# Side-chain requirements of a minibinder against an Alba-like domain

The target is a DNA/RNA-binding protein Alba-like domain-containing protein from Spizellomycetales. Its binding site spans helices, strands and adjoining loops, and is addressed here by a 91-residue helical minibinder.

Target sequence: MEKYRRTAVGEEAEGDTAAENEIRISSHGKIRTYVAQILGLLKEGKHVVIIGKGKTINKAVTVAEIAKRRLDGKVKQDTDICSVEATDVWDPIEEDLDRLLVTRHLPCIKLTLHMVDS

Starting binder: SEAARFRLRVYSRDIDIVKEEVKNNGDREVVRFFKEAILENLKEFVRNFASGKDDFFDDLDDPDVSVPFSEEEKKFLEIRLEILMQLLEEL

A model of the two together, with the target as the first chain:
Amino acid sequence: MEKYRRTAVGEEAEGDTAAENEIRISSHGKIRTYVAQILGLLKEGKHVVIIGKGKTINKAVTVAEIAKRRLDGKVKQDTDICSVEATDVWDPIEEDLDRLLVTRHLPCIKLTLHMVDS
Amino acid sequence: SEAARFRLRVYSRDIDIVKEEVKNNGDREVVRFFKEAILENLKEFVRNFASGKDDFFDDLDDPDVSVPFSEEEKKFLEIRLEILMQLLEEL
Repeated sequence: MEKYRRTAVGEEAEGDTAAENEIRISSHGKIRTYVAQILGLLKEGKHVVIIGKGKTINKAVTVAEIAKRRLDGKVKQDTDICSVEATDVWDPIEEDLDRLLVTRHLPCIKLTLHMVDS
Repeated sequence: SEAARFRLRVYSRDIDIVKEEVKNNGDREVVRFFKEAILENLKEFVRNFASGKDDFFDDLDDPDVSVPFSEEEKKFLEIRLEILMQLLEEL
């Protein structure tokens, strides 16, 4: 792949149809920002789905644990793991070559948080 | 020490997730993929830790969970993380 540069990574692809209460963890996203978004949604009485794929799985678990700690454990978590397909986009650095799409399988975690009445 | 215990709690949660899926007869390929991802993350963390890089929480203002760790905390974590890796391998 010396004549190509990866311009989109399947785990972090933009333009996906994310729901308003879905938070997709990226490797470069800030934990503080994710935690603030989660706490805001939970305090509004909404549930939150935290999604981590591949390298971001542990980060997703970390974010969920911080949120639960901030709410003194008054949060219930449902955990689901699955395998998903991710498509990476490789663009040529030379004009004569075509874009390549590379599909791979990733482990994925979905952490659903919601408030529990005390 | 609170930061070190929090890190261990997160990885312990990862291991608990694998344990529950095994107990519930979850899809073996999915369990294998998840286990491999967690193990790779642990190995990368330990390797970065040994080289003096510990940046996973540098964007968090919480002193109980943020880095850097003291040398005693690093030794404590390395020992405990190796135990966790062995437990994960056995699942």

On the target, the site includes a helical face from Ile57 to Arg70, a second helix bearing Ile31 and Arg32, and strands carrying Thr79 to Ser83 and His105 to Ile109. All structures and binding verdicts here come from computation, not measurement. Each mutant is compared with the reference, the best design up to that point, which is initially the starting binder.

## 1. Y11L

Y11L is predicted to be a heavy loss for binding. In the reference, Tyr11 of the binder's first helix lies against target Asn58, whereas the mutant cannot be placed reliably on the target. Leucine may lack the flat ring or polar tip that suits an amide neighbour.

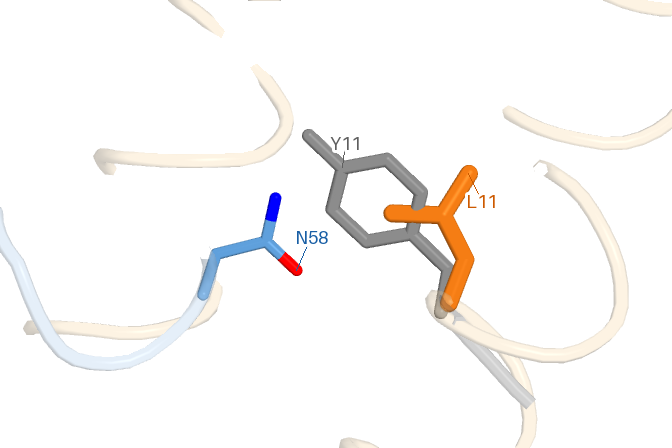
Y11L beside target Asn58, with the old side chain gray, the new one orange and target residues blue. These views use one predicted model apiece and draw its polar contacts as dashes; only those that persist from model to model count as bonds in the text.

## 2. K74I

Relative to the reference, K74I makes a poorer predicted binder. Neither residue at this fourth-helix position keeps contact with the target. Elsewhere, binder Phe6 gains target Arg69 and binder Phe56 gains target Lys59, but these additions do not explain the decline.

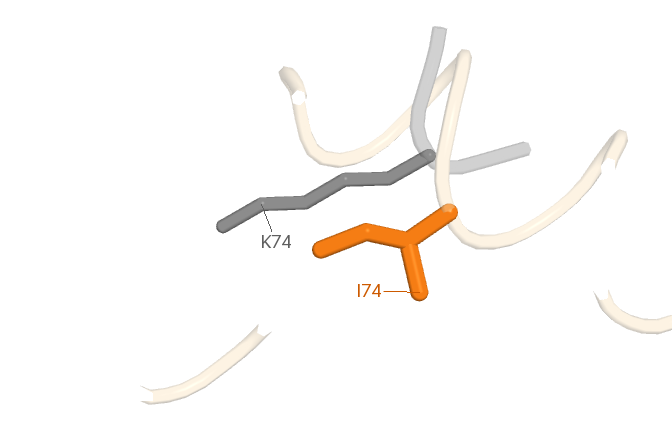
K74I, with no target residue near enough to draw.

## 3. F34Q

F34Q is expected to bind far more loosely. Phe34, on the binder's second helix, rests on target Ile57, Ile81 and Ile109; with glutamine, no dependable complex emerges. A polar amide is probably a poor replacement for a large ring among three hydrocarbon side chains.

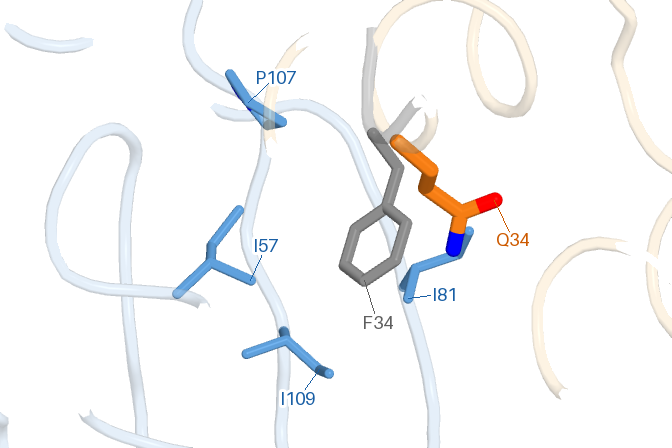
F34Q laid onto the earlier pose, with target Ile57, Ile81, Pro107 and Ile109.

## 4. D59Y

With D59Y, predicted affinity is essentially conserved. Asp59, on the binder's third helix, touches target Lys30 and hydrogen-bonds to the backbone of Ile31. Tyrosine instead leans on target Ile31 and Lys59, so new packing may offset the lost bond. The reference stands.

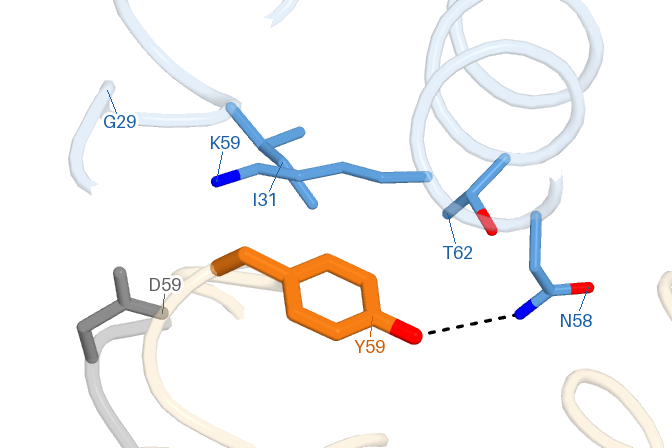
D59Y, with the old binder laid onto the new pose near target Gly29, Ile31, Asn58, Lys59 and Thr62.

## 5. E21R

E21R produces modelled binding about equivalent to the reference. Like Glu21 on the binder's first helix, arginine lies against target Ile81, and it adds a salt bridge to Asp80 and a hydrogen bond to the Thr79 backbone. Binder Phe6 also trades target Thr62 for Arg69, and binder Phe33 gains Leu106. New polar bonds may barely repay the cost of displacing water, and the substitution is not retained.

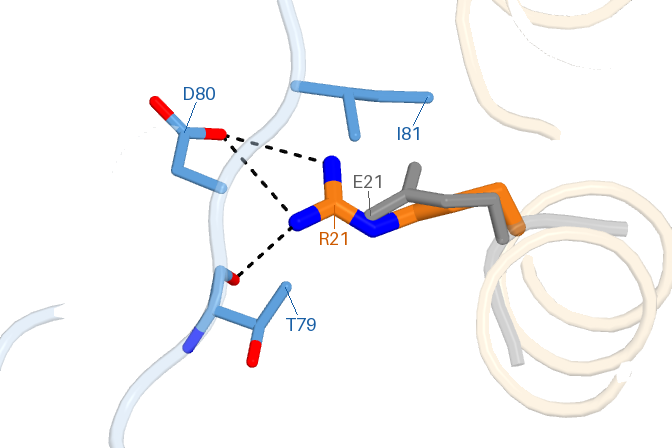
E21R beside target Thr79, Asp80 and Ile81.

## 6. E21D

E21D comes out as a large predicted loss. Aspartate keeps the charge of binder Glu21 but is one carbon shorter, and the mutant has no well-defined binding mode. Since arginine is tolerated, reach toward target Ile81 seems more important than charge, although aspartate's weaker helix preference may contribute.

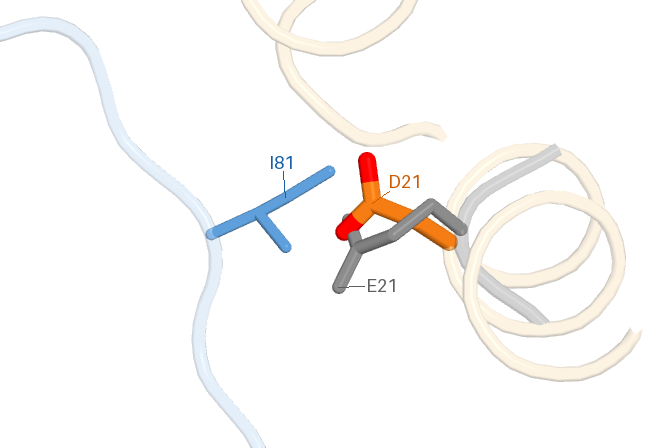
E21D beside target Ile81.

## 7. D59S

D59S yields a poorer binder than the reference in the prediction. Serine only grazes target Ile31 and Arg32, giving up the aspartate's backbone hydrogen bond and its contact with Lys30. Unlike tyrosine, it appears too small to compensate through packing.

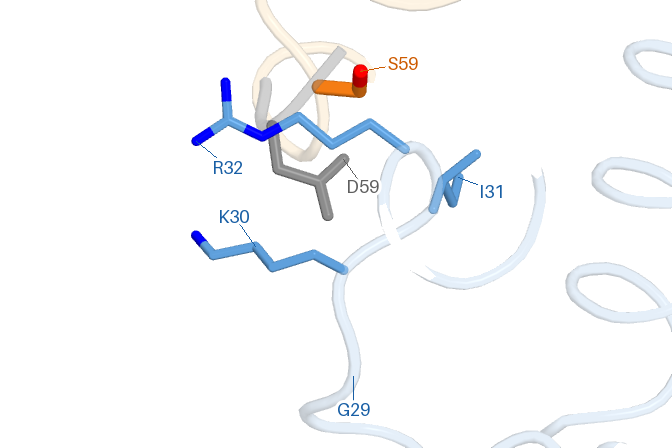
D59S near target Gly29, Lys30, Ile31 and Arg32.

## 8. R13Q

R13Q probably binds more loosely, according to the model. Arg13, on the binder's first helix, forms a salt bridge with target Glu65 while sitting near the like charge of Lys68. Glutamine hydrogen-bonds to Glu65 and touches Val61, and binder Phe6 gains target Arg69. The ion pair seems worth more than these contacts and the relief of repulsion together.

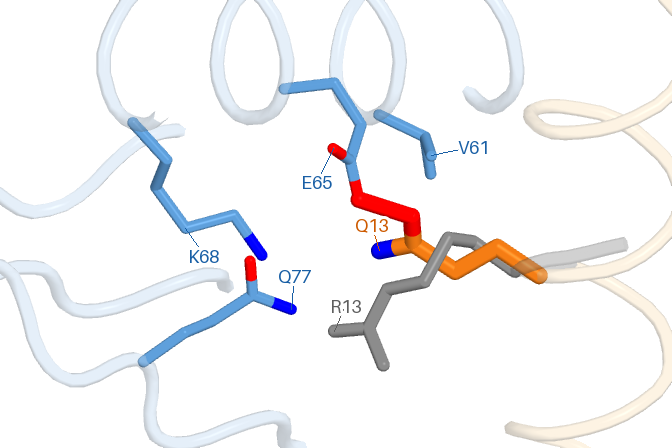
R13Q among target Val61, Glu65, Lys68 and Gln77.

## 9. A37F

Introduced into the binder, A37F severely compromises predicted affinity. Ala37 on the second helix sits against target Pro107, and the mutant finds no convincing placement. The helix probably approaches too closely here to accommodate a ring.

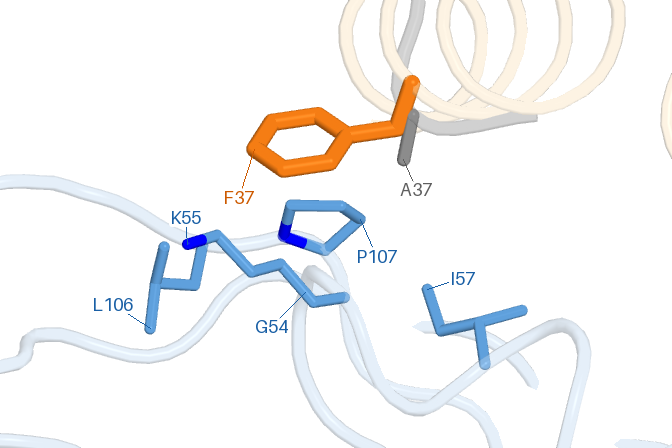
A37F among target Gly54, Lys55, Ile57, Leu106 and Pro107.

## 10. F33L

F33L produces tighter predicted binding than the reference. Phe33, on the binder's second helix, contacts target Ser83 and Pro107; leucine keeps Pro107 and exchanges Ser83 for His105. The smaller, still hydrophobic side chain may fit this strand surface more closely. This mutant becomes the reference.

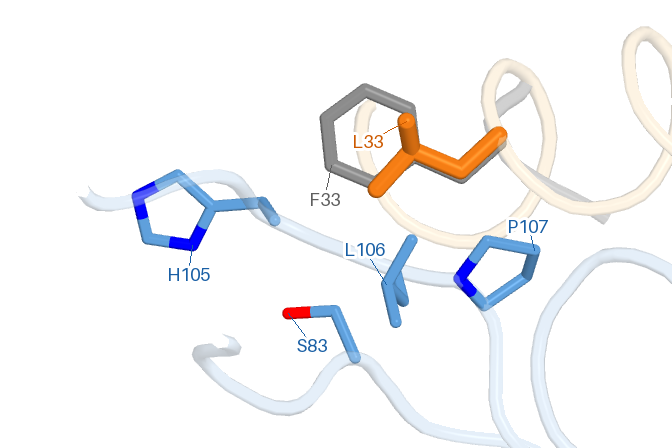
F33L beside target Ser83, His105, Leu106 and Pro107.

## 11. N25E

N25E is a predicted gain for binding. Neither residue at this binder loop position holds a contact with the target, so the effect is probably indirect. Binder Ile17 shifts from target Thr79 to Ile109, binder Phe34 gains Cys108, and binder Arg9 no longer lies near the like charge of target Arg69. These changes suggest better seating on the hydrophobic strands. The new reference carries both F33L and N25E.

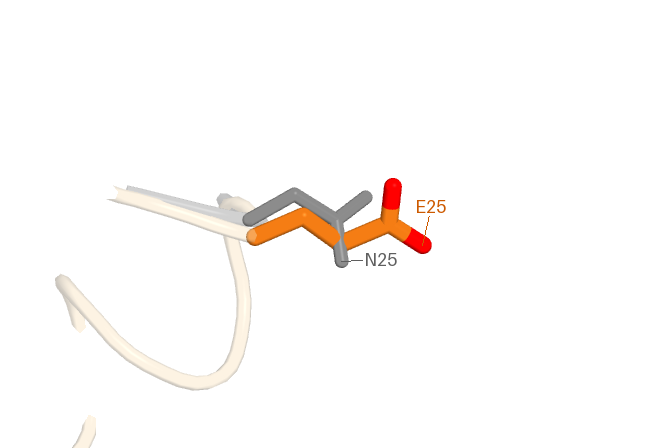
N25E, with no target residue close enough to show.

## 12. I38V

Against this reference, I38V makes a much poorer predicted binder. Neither side chain at this second-helix position engages the target consistently. However, binder Ile17 leaves target Ile81 and Ile109 for Thr79, and binder Phe34 loses Cys108. Ile38 may support the interface from within the binder, where even one methyl group can matter.

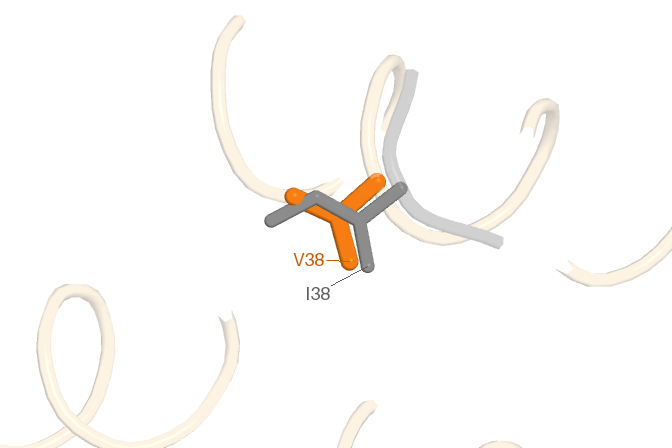
I38V, with no target residue within drawing range.

## 13. I17E

I17E is modelled as far looser than the reference. Ile17, on the binder's first helix, nestles against target Ile81 and Ile109, while the mutant gives no trustworthy arrangement. Burying a carboxylate against these nonpolar residues is likely to be costly.

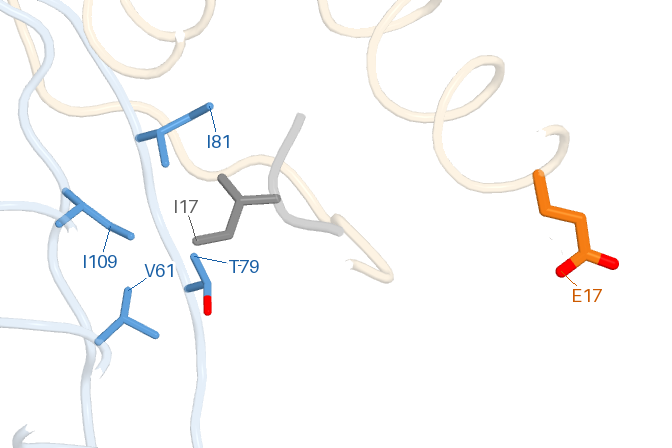
I17E laid onto the earlier pose, with target Val61, Thr79, Ile81 and Ile109.

## 14. D14R

With D14R, computed affinity is sharply compromised. Asp14, on the binder's first helix, hydrogen-bonds to target Asn58. Arginine also makes such a bond and adds packing against Asn58 and Val61, while binder Ile17 gains target Thr79 and binder Phe34 loses Cys108. Its bulk or positive charge may unsettle the interface, though the contacts alone hardly explain so large a drop.

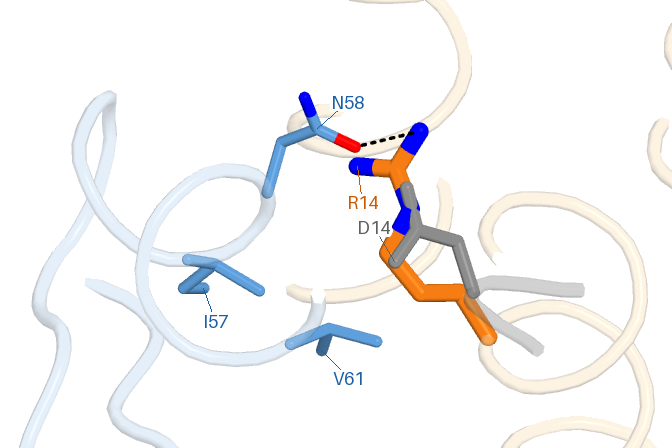
D14R beside target Ile57, Asn58 and Val61.

## 15. D16R

D16R produces much looser predicted binding. Neither residue at this first-helix position stays in touch with the target. Binder Val10 loses target Val61, and binder Ile17 moves from Ile81 to Val61. The charge reversal may displace the helix, but the mechanism is uncertain.

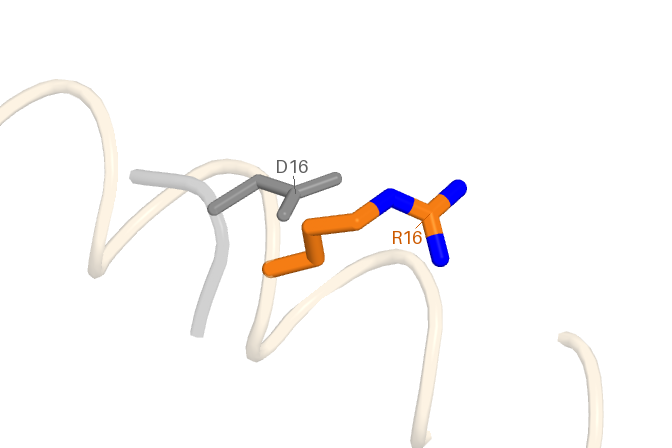
D16R, with the old binder laid onto the new pose and no target residue near enough to draw.

## 16. D64A

D64A counts as a loss for predicted binding. Both aspartate and alanine at this binder loop position merely brush target Arg69, so direct contacts offer little explanation. The acid may provide longer-range attraction to the arginine or help shape the loop.

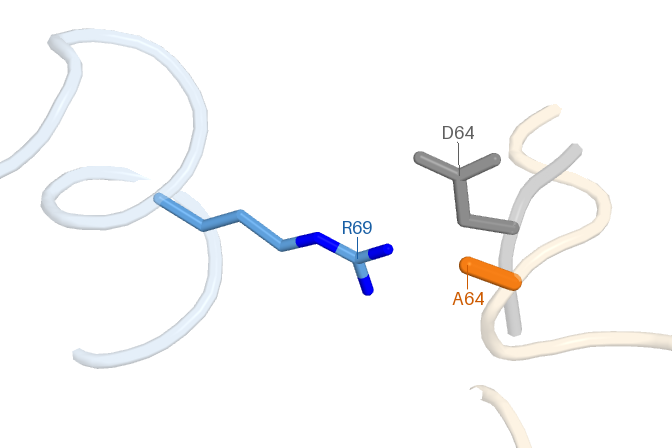
D64A near target Arg69.

## The final design and what the target favors

The best design carries F33L and N25E. It is predicted to bind far better than the starting binder, and its interface is modelled with confidence.

Final binder: SEAARFRLRVYSRDIDIVKEEVKNEGDREVVRLFKEAILENLKEFVRNFASGKDDFFDDLDDPDVSVPFSEEEKKFLEIRLEILMQLLEEL

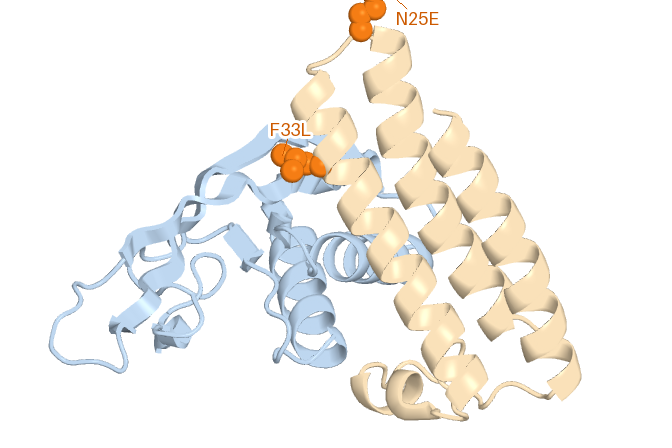
The final complex, with the target pale blue, the binder pale orange and side chains that differ from the start as orange spheres.

The predictions favor hydrophobic coverage of target Ile57, Ile81, Pro107 and Ile109. In the binder, this means Phe34 and Ile17 rather than polar replacements, leucine over phenylalanine at 33, a small residue at 37, and a long side chain of either charge at 21.

Along the target's helical face, the predictions prefer binder Tyr11 and Asp14 beside Asn58, and Arg13 paired with Glu65. Binder Phe6 and Val10 add packing there, though neither is varied. In the final model, binder Asp59, Asp61 and Asp62 form salt bridges with target Lys59, Arg32 and the Arg69/Arg70 pair, respectively. Of these three acids only Asp59 is varied, and in the starting binder it can give way to tyrosine but not serine without predicted loss.

Outside the main contacts, the predictions favor binder Glu25, Ile38, Asp16, Asp64 and Lys74. They argue against polar groups on the isoleucine patch, bulk at binder position 37, shorter side chains at 21 or 38, and arginine at 14 or 16.